Biochemist: The target is a tetracyclin repressor-like C-terminal domain-containing protein from Gammaproteobacteria.

Target sequence: MLTDKLKSSLKNPKLNAWDSVNAYFDEAILNVSNKHRSMGCLLVNSLCESINYDKNMKKVVRGALSSIRKAIVARLKEAQSKGKLRKGVSVEFAADVLMNTLHGLRVNSRDGKNAKQLKELIKHSVNTLKK

Starting minibinder: SKEEELAELEELFRRALRKLLRIFRRAQAGEADQELPEEDKPTEEELEAMHSIVIMLMYYIDDETAAAVLQADPDDEDAIDEFAKFFAEYIMNN

This is the structural model for those sequences.
């Protein structure tokens, strides 16, 4: 599927679950590391917010987000089966934490956080989920 | 072949991007929740391509390029073609 190519790090069988998640986020950080207080940042947020007032856009945007979440859930289930998920943390909650972190990359970048700061935030978020 | 695969992907992204921009413009213009005209309804394949475009805009493409894409006139065939090629090349190289 087309989205499978965009999620290649999450699908890479040579990486264990946590390495694949970390690689995916490292790729995402490269794309937001240049801080732009630009129209594009506002327009992308507007695209995402259209989910709240337009059912046609909801279908598109929610579908895109769901495809990423499903790939993350697959690797989290793998981590859980190998005893690498922190006790008391469900796969669904861990996925929610990671999706929230992914969305936050753009907001935090706009607030002036650089790639190093973004990496530390992601590292912390992932560590709260690891055993 | 790779050339045929790329050309098919470019055409798919051309159709998907044009429809995505029209849907987005309707939502912005206060025509939300209206039934889409038949020519603007995405096929299943086009919807999957739209998902890919959204993911690239949100997470993989710099804000300046994303702004250019989202501001493009869906009837500007040269702009649509340029961005469709960009998305297709991105997928094929990543």
């Amino acid at each position: 599927m087309l989205t499978d190519k965009l999620k290649s790090s999450l699908k890479n069988p040579k990486l264990n679950a946590w390495d694949s998640v970390n690689a995916y986020f490292d790729e995402a950080i490269l794309n937001v590391s240049n801080k732009h207080r630009s129209m594009g940042c506002l327009l992308v947020n507007s695209l995402c917010e259209s989910i709240n007032y337009d059912k046609n856009m909801k279908k598109v945007v929610r579908g895109a987000l769901s495809s990423i979440r499903k790939a993350i859930v697959a690797r989290l289930k793998e981590a859980q089966s190998k005893g690498k998920l922190r006790k008391g943390v469900s796969v669904e909650f861990a996925a929610d934490v990671l999706m929230n972190t992914l969305h936050g990359l753009r907001v935090n970048s706009r607030d002036g956080k650089n790639a190093k700061q973004l990496k530390e935030l992601i590292k912390h978020s992932v560590n709260t989920l690891k055993k | 072949s790779k050339e045929e695969e790329l050309a098919e992907l470019e055409e798919l992204f051309r159709r998907a991007l044009r429809k995505l921009l029209r849907i987005f413009r309707r939502a912005q213009a206060g025509e939300a929740d209206q039934e889409l005209p038949e020519e603007d309804k995405p096929t299943e394949e086009e919807l999957e391509a739209m998902h890919s475009i959204v993911i690239m805009l949100m997470y993989y493409i710099d804000d300046e390029t994303a702004a250019a894409v989202l501001q493009a006139d869906p009837d500007d065939e040269d702009a649509i073609d340029e961005f469709a090629k960009f998305f297709a090349e991105y997928i094929m190289n990543n």

Structural biologist: Every structure and binding outcome here is predicted, with no measurement behind it.

Biochemist: Where does the binder mutant with F24W and M58L land relative to the starting sequence?

Structural biologist: Above it in predicted binding, so it becomes the parent sequence. In helix 1, Trp24 keeps target Ser46, Leu47 and Met57 and adds Ser50. In helix 2, Leu58 keeps target Cys48 but leaves Val44 and Leu65. Either edit could be responsible.

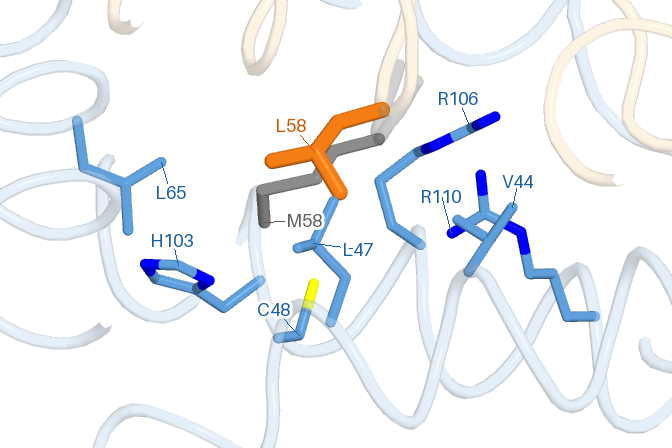
M58L near target Val44, Cys48 and Leu65, with the old side chain gray, the new orange and target residues blue. The close-ups each come from a single predicted structure, whose polar contacts are dashed; the description keeps to bonds found in a majority of the models.

Biochemist: What is the expected outcome of E48D?

Structural biologist: Probably unchanged binding, so the parent sequence stays. The shorter acid in helix 2 still touches target Met1 and adds a hydrogen bond to Leu2's backbone, without evident benefit.

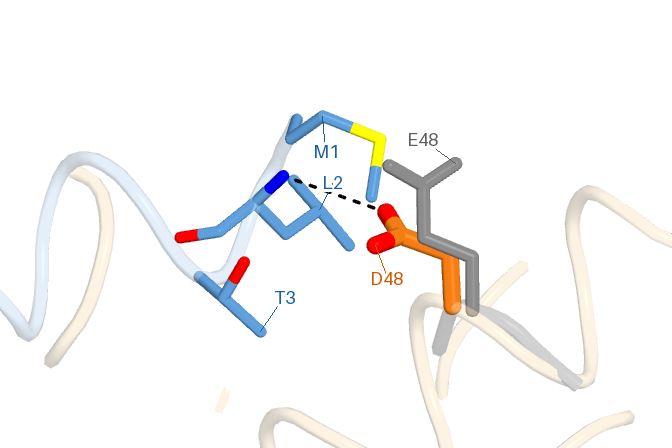
E48D beside target Met1, Leu2 and Thr3.

Biochemist: Does H51N leave binding unchanged?

Structural biologist: No, predicted binding goes down. Binder His51 lies against target Val60, Gly63 and Ala64, whereas asparagine misses Val60. The ring probably covers this helical surface better.

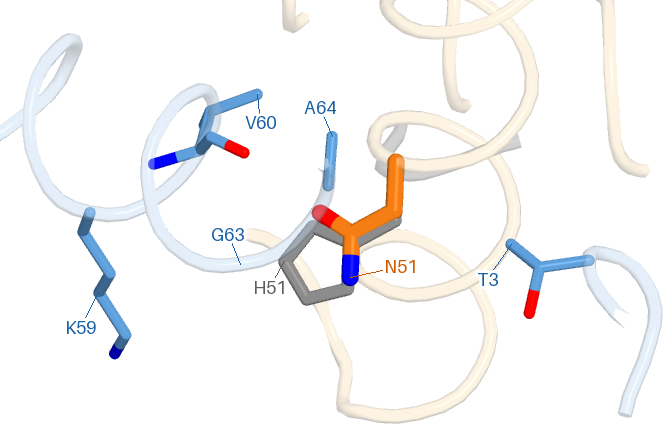
H51N near target Val60, Gly63 and Ala64.

Biochemist: Does L36M with E48D improve binding, or is it a liability?

Structural biologist: Neither; it's predicted to be neutral. Methionine in the binder's loop meets target Asn56 as leucine does, and Asp48 again bonds to target Leu2's backbone.

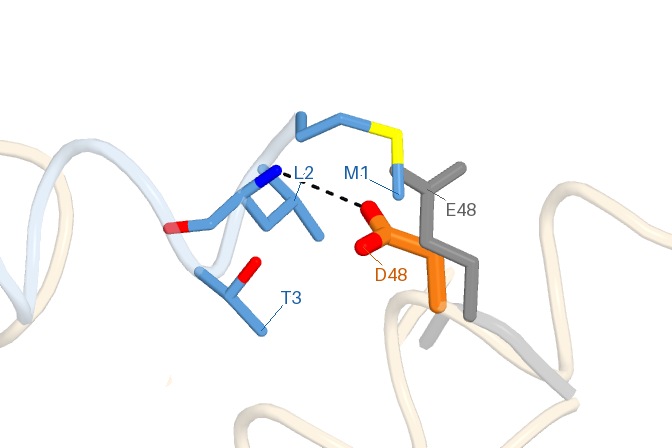
E48D with target Met1, Leu2 and Thr3.

Biochemist: Do E48D and I55L make this a weaker binder?

Structural biologist: No, a stronger one in the predictions, and both enter the parent sequence. Asp48 adds packing and a hydrogen bond with target Leu2. Leu55, like isoleucine, touches target Thr3, Leu6, Ala64 and Ile68. Since E48D alone is neutral, I55L probably matters, perhaps because leucine suits a helix better.

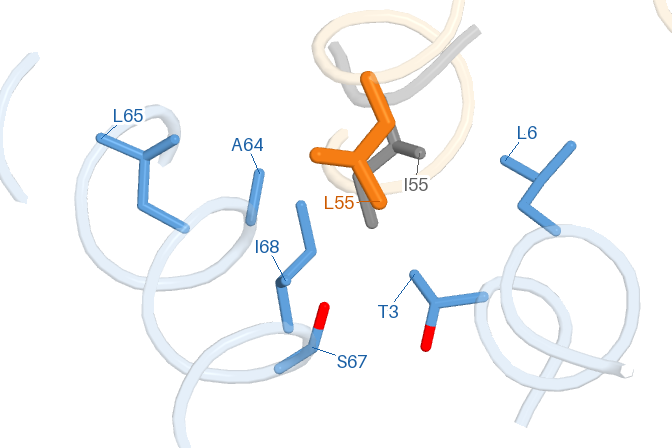
I55L among target Thr3, Leu6, Ala64 and Ile68.

Biochemist: Is the binder worse than the parent sequence after D62N?

Structural biologist: No, it's expected to bind about the same. Charged or neutral, this loop residue only grazes the target around Val32 and Ser33.

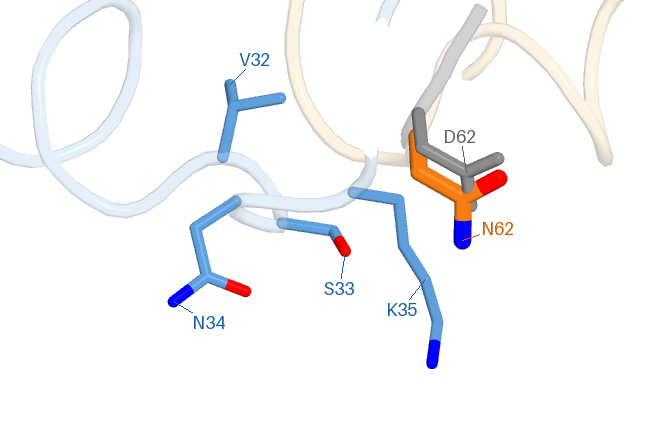
D62N near target Val32, Ser33, Asn34 and Lys35.

Biochemist: Where does the mutant with E35F and D48I land?

Structural biologist: Far below the parent sequence in predicted binding. Phe35 in the loop forfeits a salt bridge to target Lys55, while Ile48 loses close contact with target Met1 and Leu2, including the hydrogen bond. Either loss could contribute.

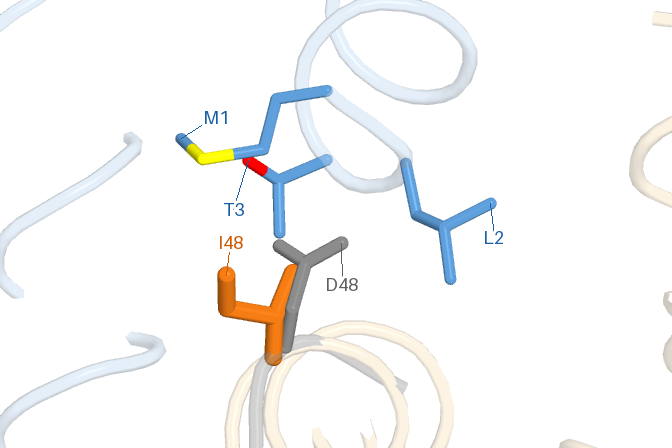
D48I beside target Met1, Leu2 and Thr3.

Biochemist: What should we expect from L55I with L58M?

Structural biologist: Probably diminished binding. Ile55 keeps the same neighbors and Met58 gains target Leu65, but its backbone loses the hydrogen bond to target Arg110. Binder Leu57 also leaves target Leu47, suggesting that helix 2 sits less well.

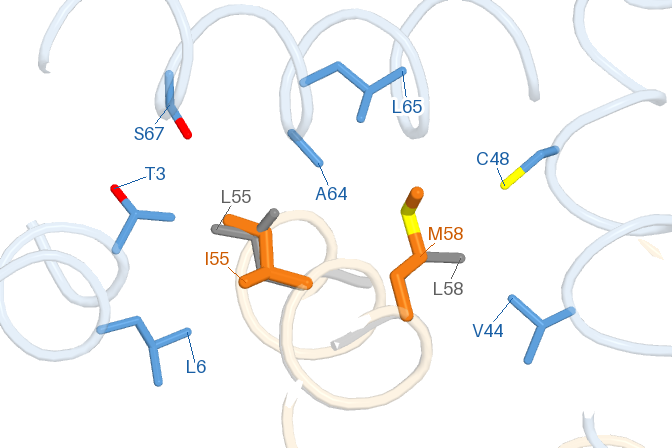
L55I and L58M near target Leu6, Cys48, Ala64 and Leu65.

Biochemist: Do L58V and L70I leave binding unchanged?

Structural biologist: No, computed binding falls. Val58 touches target Val44 and Arg106 but gives up Cys48 and the backbone hydrogen bonds to Arg106 and Arg110. In helix 3, Ile70 trades target Leu47 for Val44. Branching near the backbone may fit poorly at either site.

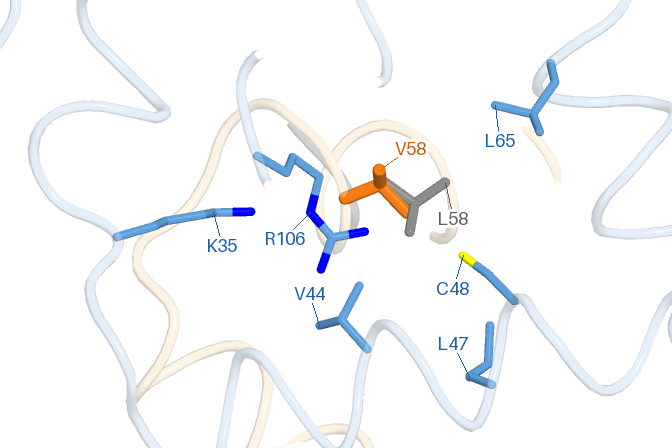
L58V near target Val44, Cys48 and Arg106.

Biochemist: Does H51E with A67L help, or is it a liability?

Structural biologist: It's a predicted liability. Leu67 in helix 3 keeps target Gly40 and adds Leu43, but Glu51 loses target Val60. That echoes H51N, though A67L may contribute too.

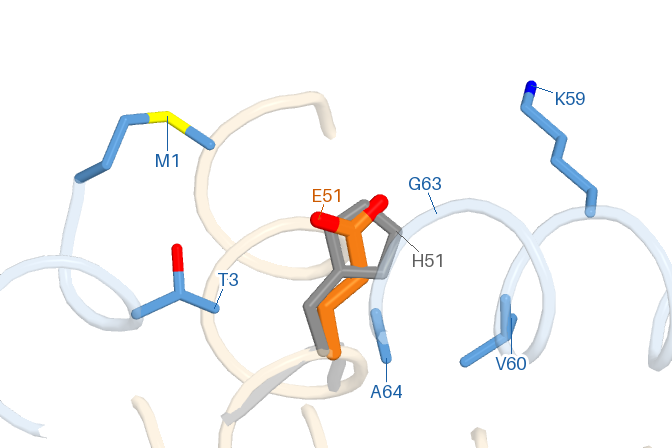
H51E near target Val60, Gly63 and Ala64.

Biochemist: Does I91R make this a weaker binder?

Structural biologist: Yes, far weaker by prediction. Ile91 in helix 4 rests against target Lys5 and Leu6; arginine reaches Met1 instead. Binder Leu9 and Asp48 lose their packing against target Leu2, and binder Leu55 leaves target Leu6. A long, charged side chain seems to disrupt this largely hydrophobic cluster.

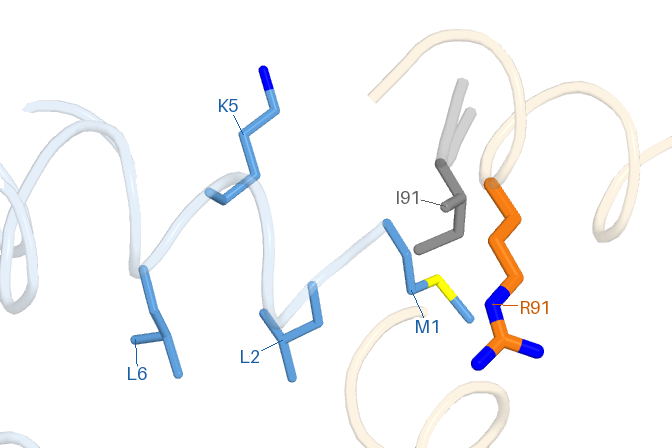
I91R near target Met1, Leu2, Lys5 and Leu6.

Biochemist: Is the binder worse after V54P?

Structural biologist: Yes, it's modelled to bind much worse. Pro54 keeps target Ala64 and swaps Val61 for Val60. Binder Ser52 loses its bond to target Thr3, and binder Tyr59 leaves target Leu65 and Ile68. Lacking a backbone amide hydrogen, proline probably distorts helix 2.

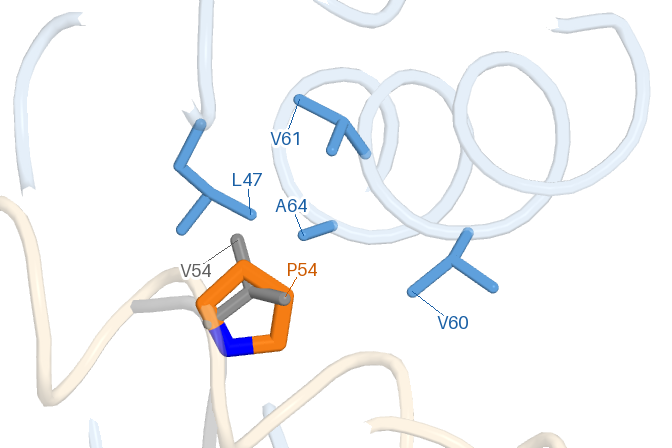
V54P near target Val60, Val61 and Ala64.

Biochemist: Where does Y60S land relative to the parent sequence?

Structural biologist: Above it in predicted binding, so it's carried forward. Binder Tyr60 touches and hydrogen-bonds to target Leu6 and Tyr24, while serine only skims Leu6. Binder Tyr59 gains target Ala28, perhaps through reduced crowding, but the contacts don't clearly explain the improvement.

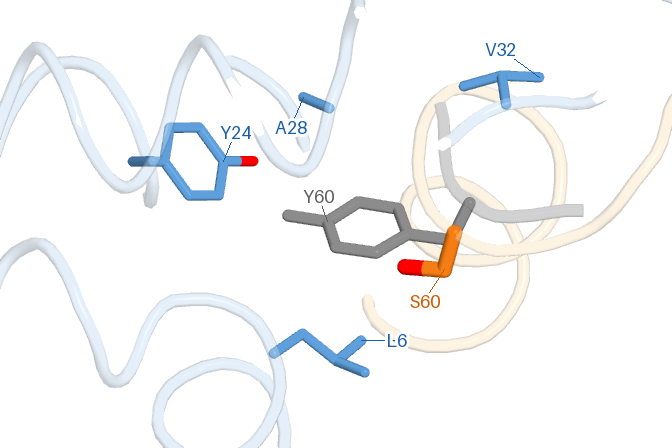
Y60S near target Leu6, Tyr24 and Ala28.

Biochemist: What is the expected outcome of L58M alone?

Structural biologist: Probably weaker binding. Met58 adds target Val44 and Leu65 but loses its backbone bond to Arg110, while binder Leu57 and Tyr59 lose some packing. This isolates a preference for leucine, which may accommodate its neighbors better.

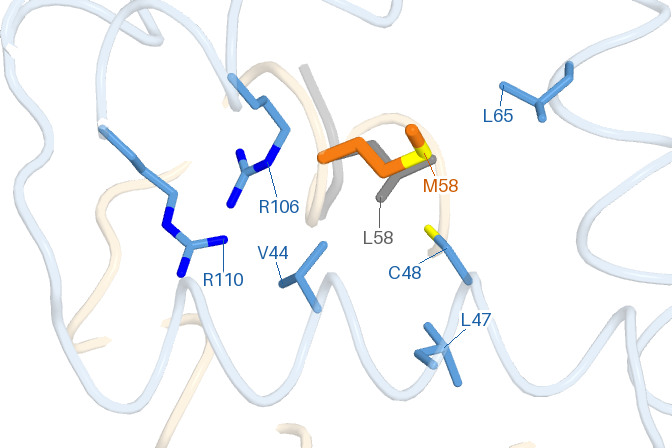
L58M near target Val44, Cys48, Leu65 and Arg110.

Biochemist: Do D48L and I91Q leave binding unchanged?

Structural biologist: No, predicted binding drops. Leu48 exchanges target Met1 and Leu2 for Thr3, losing its hydrogen bond. Gln91 keeps target Leu6 but leaves Lys5 and bonds to Lys7's backbone. Either edit may unsettle the target's N-terminal segment.

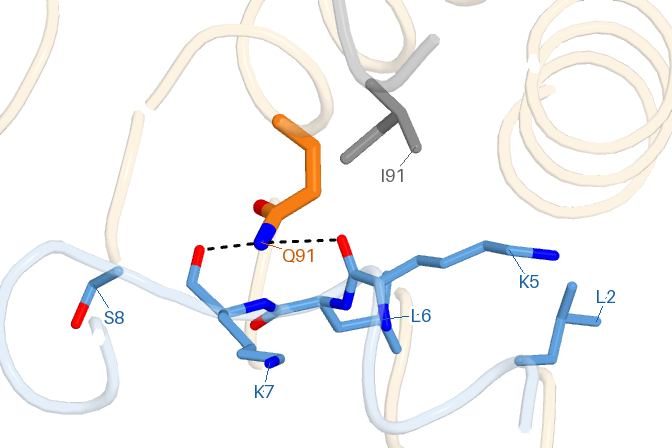
I91Q near target Lys5, Leu6 and Lys7.

Biochemist: Is S52T with L57I an improvement or a liability?

Structural biologist: Neither, by prediction, so the parent sequence stays. Thr52 keeps the bond to target Thr3's backbone and adds contact with Leu2 and Leu6. Ile57 shifts from target Leu47 to Val44. These conservative edits may be tolerated or may cancel out.

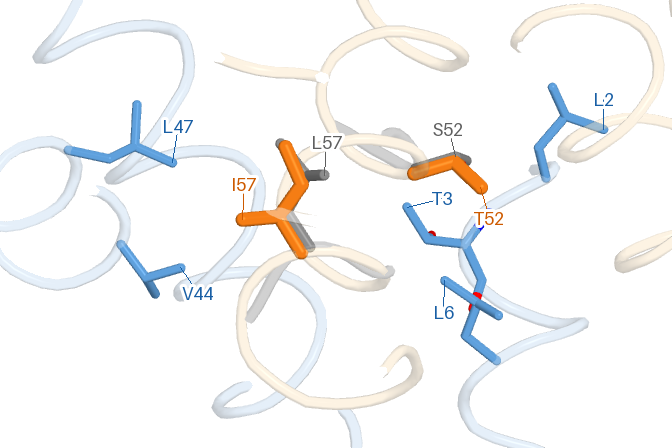
S52T and L57I near target Leu2, Thr3, Val44 and Leu47.

Biochemist: Do E31W and D33E weaken the binder?

Structural biologist: Yes, it's predicted to bind more weakly. In the loop, Glu31 hardly reaches target Asp54, and tryptophan finds no lasting partner. Glu33 loses aspartate's hydrogen bonds with target Asp54 and Lys55, a plausible cause, though not an isolated one.

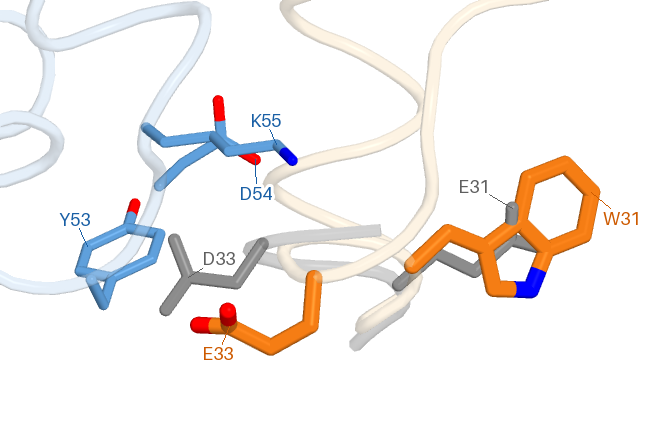
D33E and E31W near target Tyr53, Asp54 and Lys55.

Biochemist: Is the binder worse after W24A and Y59M?

Structural biologist: Yes, its computed binding is worse. Ala24 loses target Ser46 and Leu47 and only brushes Met57. Met59 keeps target Leu102 and gains a backbone bond to Asn31, but leaves Ala28, Leu65, Ile68 and Arg106. Losing either aromatic side chain probably leaves space unfilled.

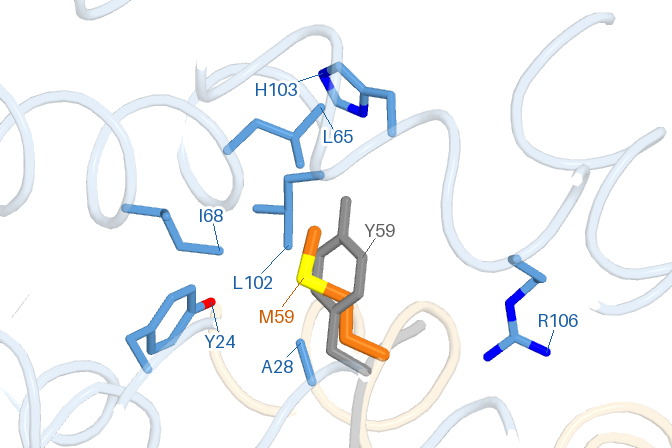
Y59M among target Ala28, Leu65, Ile68, Leu102 and Arg106.

Biochemist: Which design comes out best overall?

Structural biologist: The one carrying F24W, E48D, I55L, M58L and Y60S. Its interface is confidently modelled, and its predicted binding is far better than the starting design's.

Its sequence: SKEEELAELEELFRRALRKLLRIWRRAQAGEADQELPEEDKPTEEELDAMHSIVLMLLYSIDDETAAAVLQADPDDEDAIDEFAKFFAEYIMNN

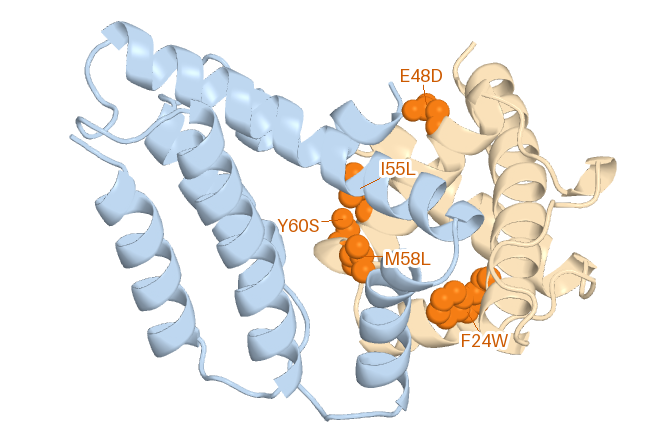
The final complex, with the target pale blue, the binder pale orange and the changed side chains as orange spheres.

Biochemist: What does this target want from a binder?

Structural biologist: The predictions favor an unbroken, largely hydrophobic helix 2: His51 covering target Val60, Val54 against target Ala64, Leu55 between target Leu6 and Ile68, and Leu58 against target Cys48, its backbone bonded to target Arg106 and Arg110. They also favor hydrophobic Ile91 beside target Leu6, and small serine over tyrosine at binder position 60, so extra contacts aren't automatically better.

Paired edits suggest, less firmly, keeping the binder's aromatic Trp24 and Tyr59, its Leu70, its Asp33 and Glu35 near target Lys55, and an acid at position 48 by the target's N-terminus. In the binder, the predictions argue against asparagine at 51 and methionine at 58, and most strongly against proline at 54, arginine at 91, and making both 35 and 48 hydrophobic.